# Helical minibinder variants against an SRPBCC domain-containing protein

The surface covered by the binder was a patchwork of loops, strands and helix, in which aromatic side chains, prolines and glycines lay alongside several acidic residues. It belonged to an SRPBCC domain-containing protein from Pseudomonadota, and the 64-residue minibinder met it with two helices.

Target sequence: MNAPAKAGIRPELTIKRIFDAPRTLVYACWTDEDHTKHWFFPKDFTVPFAESDIRPGGRYRSCLRAPDGTDHWVGGVYRELVPPEKIVFTHAWQDEAGNAEHETLVTITLKDLGGDRTELTFHQAYFLSEASREGHAGGWNETFDELQGYLAGKVAGR

Starting binder sequence: MSRSSKKLRLYVKNPKARRKVERFIKAYLKSNGKGPLTDEELRRIVSLLLFLGPVEASDIRLER

Backbone model:
């Protein structure tokens, strides 16, 4: 079943979510590190470090602290930014020196549904295996639950 | 009951992966309190290990 992923078609992941928030706010949550550090992690993670250069060709890197206290570095490069509707970036787990063995490509598209509601389509391509895709599906779904909570707090505070 | 005796089990194929999994679980339990792990907690731990990277799908599996 584990077809030669490096020689053939690599698995992909698509997740769709509807958030009760304006599209501009949802876009800002992805493109402002003062927002991303509060939600860009699965449940019970924290982010002790994050930095980003929000422009095409700019790099980003974050430290995600897992529930067991271990640190996991993630980073990549922004490929495309079309405010307020599209964000494309590479995504890879990195060692402490910043090296990554494998990159995937993430595409976020945001559709304004009216009524301060936004449909987010998350797409991630080039996984090494179906198991990796499934693990990322789990992690991203938890992360989007965190985003939902974060946005609810921001909207309720208005 | 036979239903209660069919807990999920985590199988780890090689010693290097086993050490990584055991360290992760041990640290998880210290941060989150108590064992034994429920089936839900075990499924989530496996998902996190696959999400975060160092363990390959071929190294681990869950079975009842």
């Amino acid at each position: 079943m584990n077809a030669p992923a490096k020689a053939g078609i690599r698995p992909e992941l698509t997740i769709k979510r509807i958030f009760d928030a304006p599209r501009t706010l949802v876009y800002a949550c992805w493109t402002d590190e003062d927002h991303t550090k509060h939600w860009f992690f699965p449940k019970d993670f924290t982010v002790p470090f994050a930095e980003s250069d929000i422009r095409p060709g700019g790099r980003y890197r974050s430290c995600l602290r897992a529930p067991d206290g271990t640190d996991h570095w993630v980073g990549g490069v922004y490929r495309e930014l079309v405010p307020p509707e599209k964000i494309v970036f590479t995504h890879a787990w990195q060692d402490e020196a910043g090296n990554a063995e494998h990159e995937t490509l993430v595409t976020i598209t945001l559709k304004d549904l009216g009524g301060d509601r936004t449909e987010l389509t998350f797409h991630q391509a080039y996984f090494l295996s179906e198991a990796s895709r499934e693990g990322h599906a789990g992690g991203w779904n938890e992360t989007f639950d965190e985003l939902q909570g974060y946005l609810a707090g921001k909207v309720a505070g208005r | 009951m036979s239903r209660s005796s069919k807990k999920l089990r985590l199988y780890v194929k090689n010693p290097k992966a086993r050490r990584k999994v055991e360290r992760f679980i041990k640290a998880y339990l210290k941060s989150n309190g108590k064992g034994p792990l429920t089936d839900e907690e075990l499924r989530r731990i496996v998902s996190l290990l696959l999400f975060l990277g160092p363990v390959e799908a071929s190294d681990i599996r869950l079975e009842r």

All structures and effects described here were predicted by computation, and none was tested in an experiment.

At the start, the binder's first helix rested A27 against target D68. Its second helix presented R44 to target D44 and E142, and laid L48, F51 and L52 across a patch that included target P42, F45 and W93. Each design was made by mutating the incumbent, meaning the best binder so far, and was compared with it.

## R44H

Carrying R44H, the binder was predicted to bind worse than the incumbent, and the mutation was dropped. The arginine had formed salt bridges with target D44 and E142 and a hydrogen bond to the backbone of target K43. The variant could not be placed reliably, but histidine, shorter and mostly uncharged, probably could not span those acidic groups.

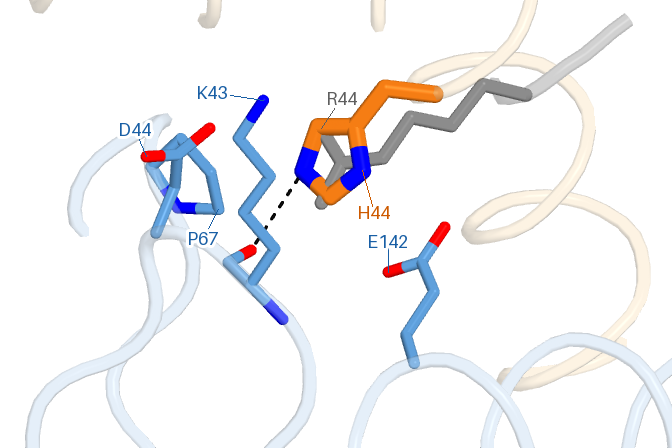
R44H beside target K43, D44 and E142, with the old side chain in gray, the new one in orange and target residues in blue. Throughout, dashed lines are the polar contacts of just the one model drawn; the description keeps to bonds found in a majority of the models.

## F24W+L48M+L50S+P54E

With the incumbent as the baseline, F24W+L48M+L50S+P54E raised predicted affinity. Binder F24 had only grazed target D68, whereas the tryptophan lay against target F45, A66, P67 and D68 and hydrogen-bonded to the aspartate. Binder M48 kept the leucine's contact with target P42 and exchanged F45 for E142. Serine at position 50 stayed as marginal as leucine had been, while E54 reached target H72, where the proline had found no steady partner.

No single mutation could be given the credit, and all four passed into the new incumbent.

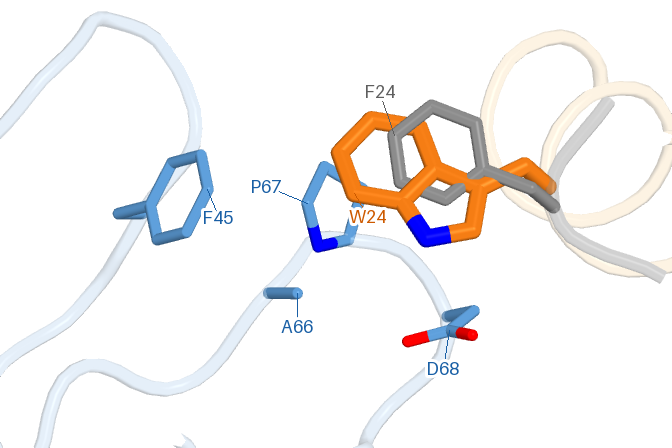
F24W with target F45, A66, P67 and D68, the old binder overlaid on the new pose.

## R23H+Y28L+F51M+G53L

Of the incumbent and the R23H+Y28L+F51M+G53L variant, neither was the better predicted binder, so the incumbent stayed. Binder H23 still touched target D68 but lacked the arginine's salt bridge, and L28 gained contact with target P67. Binder M51 gave up target P42 while holding W93, G135 and H136, and position 53 remained unengaged. Elsewhere, binder M48 picked up target G139, and binder E54 moved from target H72 to W93. Gains and losses may have cancelled, or each may have been small.

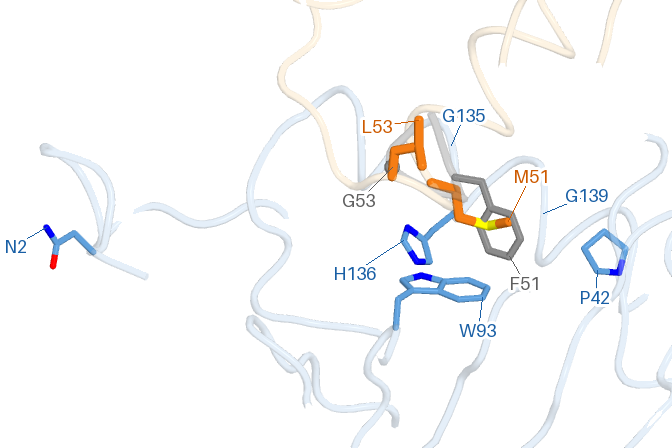
F51M and G53L, shown with target P42, W93, G135 and H136.

## L52E

The binder carrying L52E was predicted to bind far worse than the incumbent and was set aside. The leucine had nestled among the rings of target F45, H72 and W93. No dependable arrangement emerged for the variant, but a carboxylate in that spot would presumably shed its water and receive little in return.

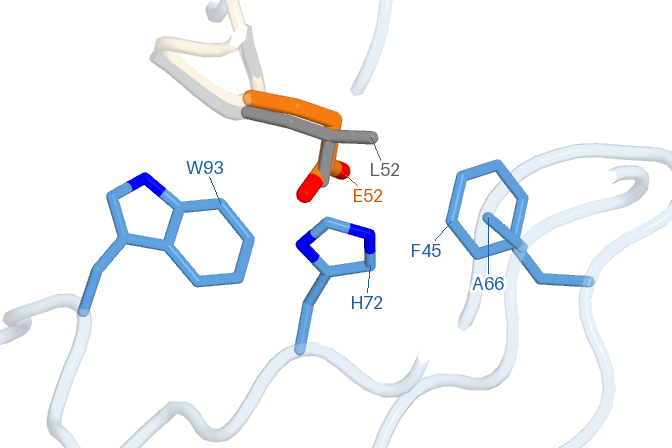
L52E overlaid on the earlier pose, with target F45, A66, H72 and W93.

## P15E+R23K+F51S+L52E

Relative to the incumbent, P15E+R23K+F51S+L52E greatly lowered modelled affinity and was not kept. Binder P15 had made no lasting contact, R23 had paired with target D68, and F51 and L52 had covered the patch around target W93. The variant's own contacts were uncertain. L52E had already caused a large loss alone, so the result said little about its companions.

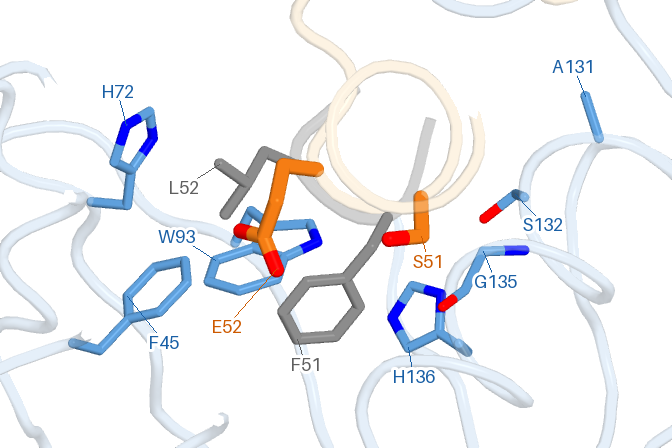
L52E and F51S on the earlier pose, near target F45, H72, W93 and H136.

## R44H+S47L+M48H+E56F

Between the incumbent and the R44H+S47L+M48H+E56F variant, the better predicted binder was by far the incumbent, which was retained. Binder R44 had bridged target D44 and E142, M48 had leaned on target P42 and E142, and S47 and E56 had only skimmed the surface. The variant had no trustworthy placement. Losing the arginine probably contributed, as R44H had hurt alone, but the other mutations' shares could not be separated.

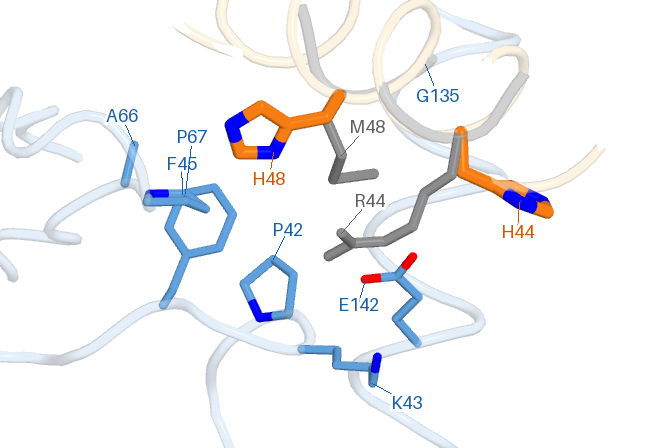
R44H and M48H on the earlier pose, with target P42, K43, F45 and E142.

## L52R

Carrying L52R, the binder was expected to bind far worse than the incumbent, and leucine stayed. How the variant would sit against target F45, H72 and W93 was unresolved. Both charges had now fared badly here, suggesting that these rings needed a nonpolar partner and that the sign of the charge mattered little.

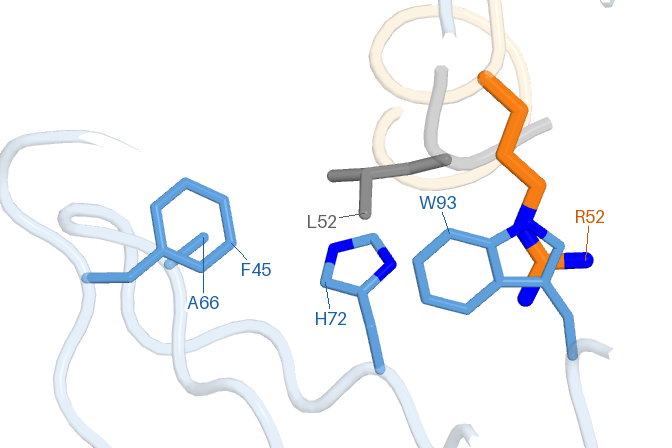
L52R with target F45, A66, H72 and W93.

## S31L

With the incumbent as the baseline, S31L raised computed affinity and was carried forward. The serine, in the first helix, had made no steady contact, while the leucine reached target D44. Its binder neighbour N32 also gained hydrogen bonds to target K43 and D44. The larger side chain may have settled this part of the helix against the target loop, since even an aspartate offers some carbon surface to lean on.

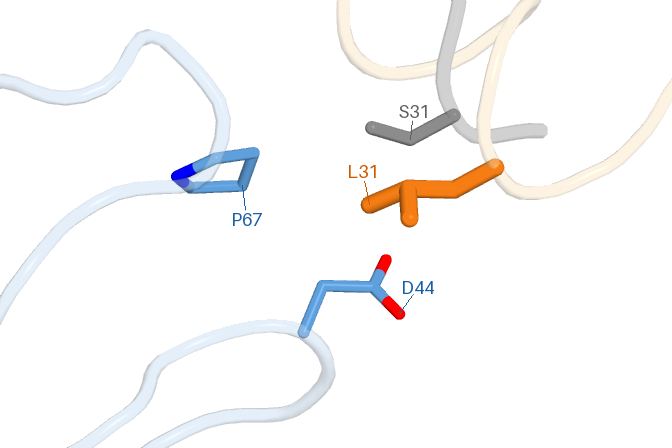
S31L beside target D44 and P67.

## K16R+F51K+L52R+R64V

Of the new incumbent and the K16R+F51K+L52R+R64V variant, the incumbent was much the better predicted binder and remained in place. Binder K16 and R64 had lacked stable partners, whereas F51 and L52 had both pressed against target W93. The variant could not be positioned with confidence. Adjacent positive charges on that nonpolar patch were the likely cause, although L52R alone had sufficed for a large loss.

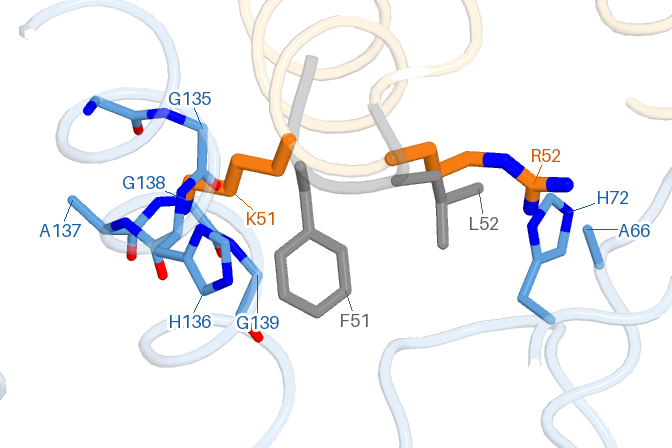
F51K and L52R on the earlier pose, near target A66, H72, G135 and H136.

## R23E

Bearing R23E, the binder was predicted to bind worse than the incumbent, so arginine was kept. In the incumbent it lay against target D68, and in an earlier model it had formed a salt bridge there. The glutamate scarcely reached that aspartate, consistent with repulsion between like charges.

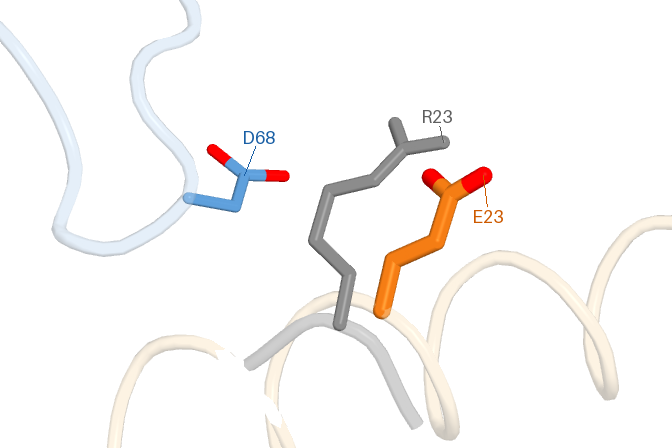
R23E and target D68.

## W24L

Against the incumbent, W24L kept predicted affinity near baseline and was not adopted. The leucine retained target D68 but lost the tryptophan's contacts with target F45, A66 and P67. Binder N32 also lost its hydrogen bonds to the target, and binder M48 left target P42. The contacts did not explain why these losses cost so little, but the large ring appeared dispensable.

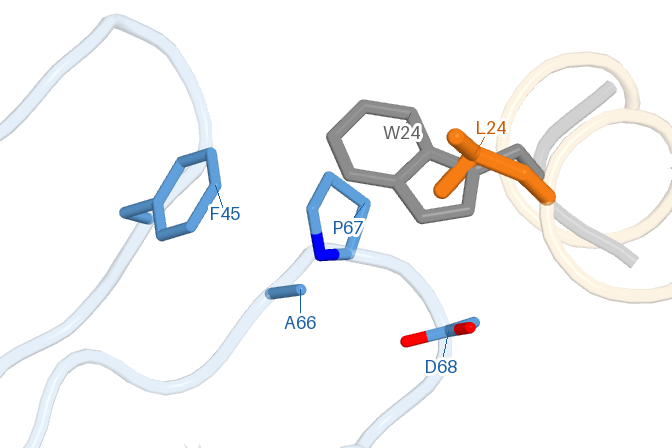
W24L with target F45, A66, P67 and D68.

## F51E

Between the incumbent and the F51E variant, the prediction strongly favored the incumbent, which stood. The phenylalanine had covered target P42, W93, G135, H136 and G139, with its backbone hydrogen-bonded to W93. Glycines leave a helix surface open for a broad side chain to lie on. The variant gave no reliable complex, and a small, strongly hydrated carboxylate was probably a poor cover for that surface.

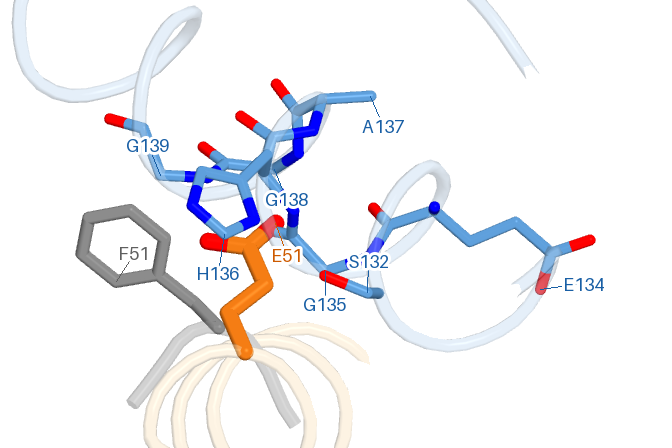
F51E on the earlier pose, alongside target E134, G135, H136 and G139.

## G35D

Carrying G35D, the binder was predicted to bind like the incumbent, and the mutation was left behind. Neither residue at this loop position engaged the target steadily, which probably explained why the added charge was tolerated.

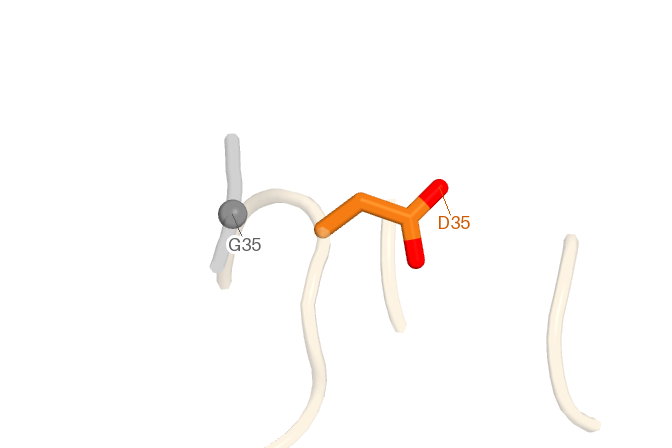
G35D, with no target residue close enough to be drawn.

## A57E

With the incumbent as the reference, A57E left modelled affinity about the same and was not taken up. The alanine, in a binder loop, had brushed target A131, and the longer glutamate made fuller contact with it. An alanine offers a carboxylate no complementary charge, so the added contact may have been worth little.

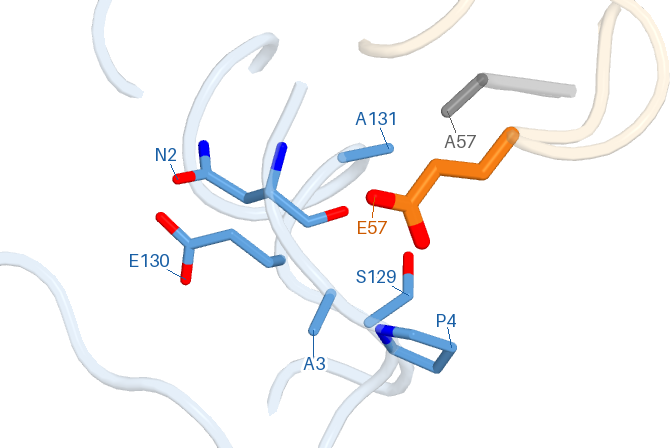
A57E near target N2, S129, E130 and A131.

## F51S

Of the incumbent and the F51S variant, the better predicted binder was the incumbent by a wide margin, and phenylalanine stayed. The variant's placement was uncertain, but serine could hardly span the surface from target P42 and W93 to G139. Because serine is neutral, the loss suggested that removing nonpolar bulk was damaging even without an added charge.

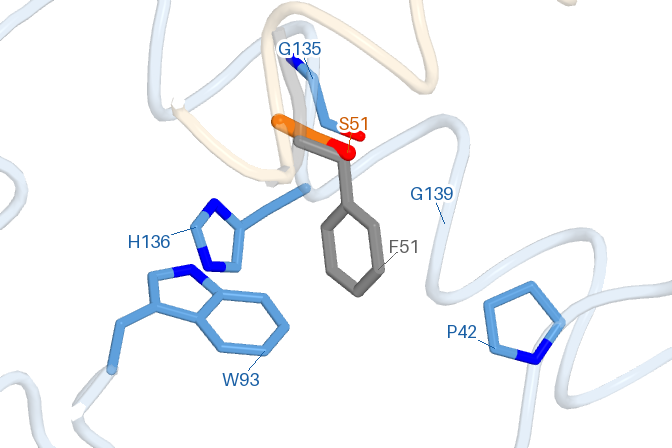
F51S on the earlier pose, with target P42, W93, G135, H136 and G139.

## F51W

The binder carrying F51W was expected to bind much like the incumbent and did not replace it. Tryptophan preserved the phenylalanine's contacts, including the backbone hydrogen bond to target W93, and added target F45. Binder M48 meanwhile shifted from target F45 to E142. The site accepted the larger ring, which may simply have taken over surface that the methionine had covered.

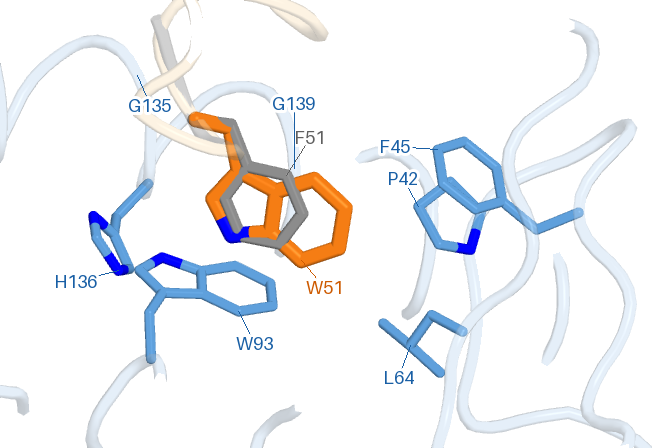
F51W among target P42, F45, W93, G135 and H136.

## L52H

Compared with the incumbent, L52H sharply lowered predicted affinity and was discarded. No credible geometry was obtained to show what replaced the leucine's contacts with target F45, H72 and W93. Histidine is usually neutral, yet polar and flat. Together with glutamate and arginine, it pointed to a site that depended on leucine's nonpolar character and perhaps its shape.

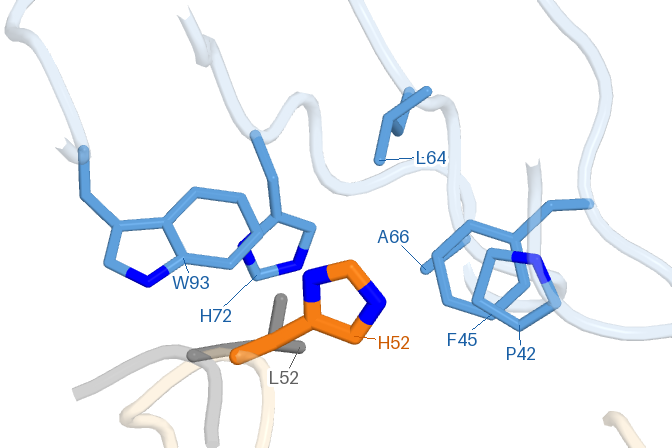
L52H with target F45, L64, A66, H72 and W93.

## Y28M

Of the incumbent and the Y28M variant, the variant was by far the better predicted binder and became the incumbent. The tyrosine, in the first helix, had made only glancing contact with target D44. Methionine instead settled against target P67, although binder N32 lost its hydrogen bonds to target K43 and D44.

A flexible nonpolar chain plausibly fitted the proline ring better than a rigid phenol did. Leucine had also reached that proline without a net gain, but alongside other mutations and in an earlier background, so the contact alone did not account for the size of the improvement.

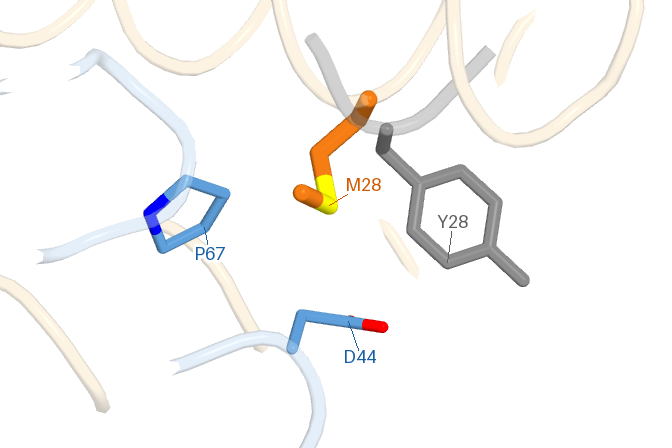
Y28M beside target D44 and P67.

## The resulting binder

The best design overall carried F24W+Y28M+S31L+L48M+L50S+P54E and was predicted to bind far better than the start.

Final binder sequence: MSRSSKKLRLYVKNPKARRKVERWIKAMLKLNGKGPLTDEELRRIVSMLSFLGEVEASDIRLER

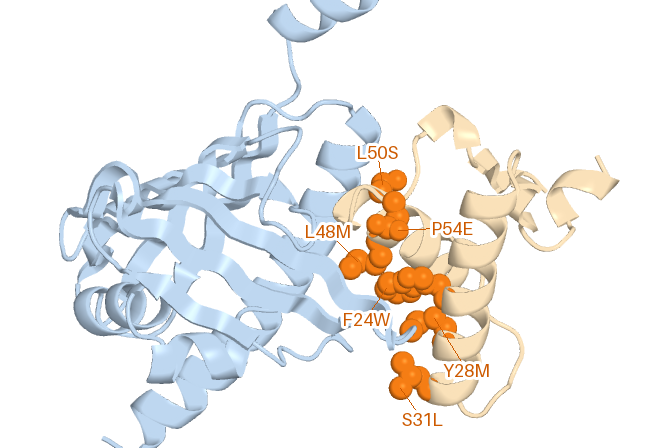
The whole final complex, with the target in pale blue, the binder in pale orange and the side chains that differ from the start as orange spheres.

## What the target wanted from a binder

The predictions favored a nonpolar centre on the binder's second helix. Position 52 was best left as leucine against target F45, H72 and W93, since every charged or polar replacement brought a large loss. Position 51 needed hydrophobic bulk over target W93 and the helix around G135. Phenylalanine and tryptophan served about equally, methionine was tolerated within a combination, and serine and glutamate were residues to avoid.

Around that centre, the models favored arginines facing the target's acids, with binder R44 at target D44 and E142 and binder R23 at target D68. Histidine at 44 or glutamate at 23 weakened predicted binding.

On the first helix, the predictions rewarded medium-sized nonpolar side chains that reached the target's loops: methionine at 28 against target P67 and leucine at 31 against target D44. Position 24 accepted either tryptophan or leucine, and acidic residues at binder loop positions 35 and 57 made little difference.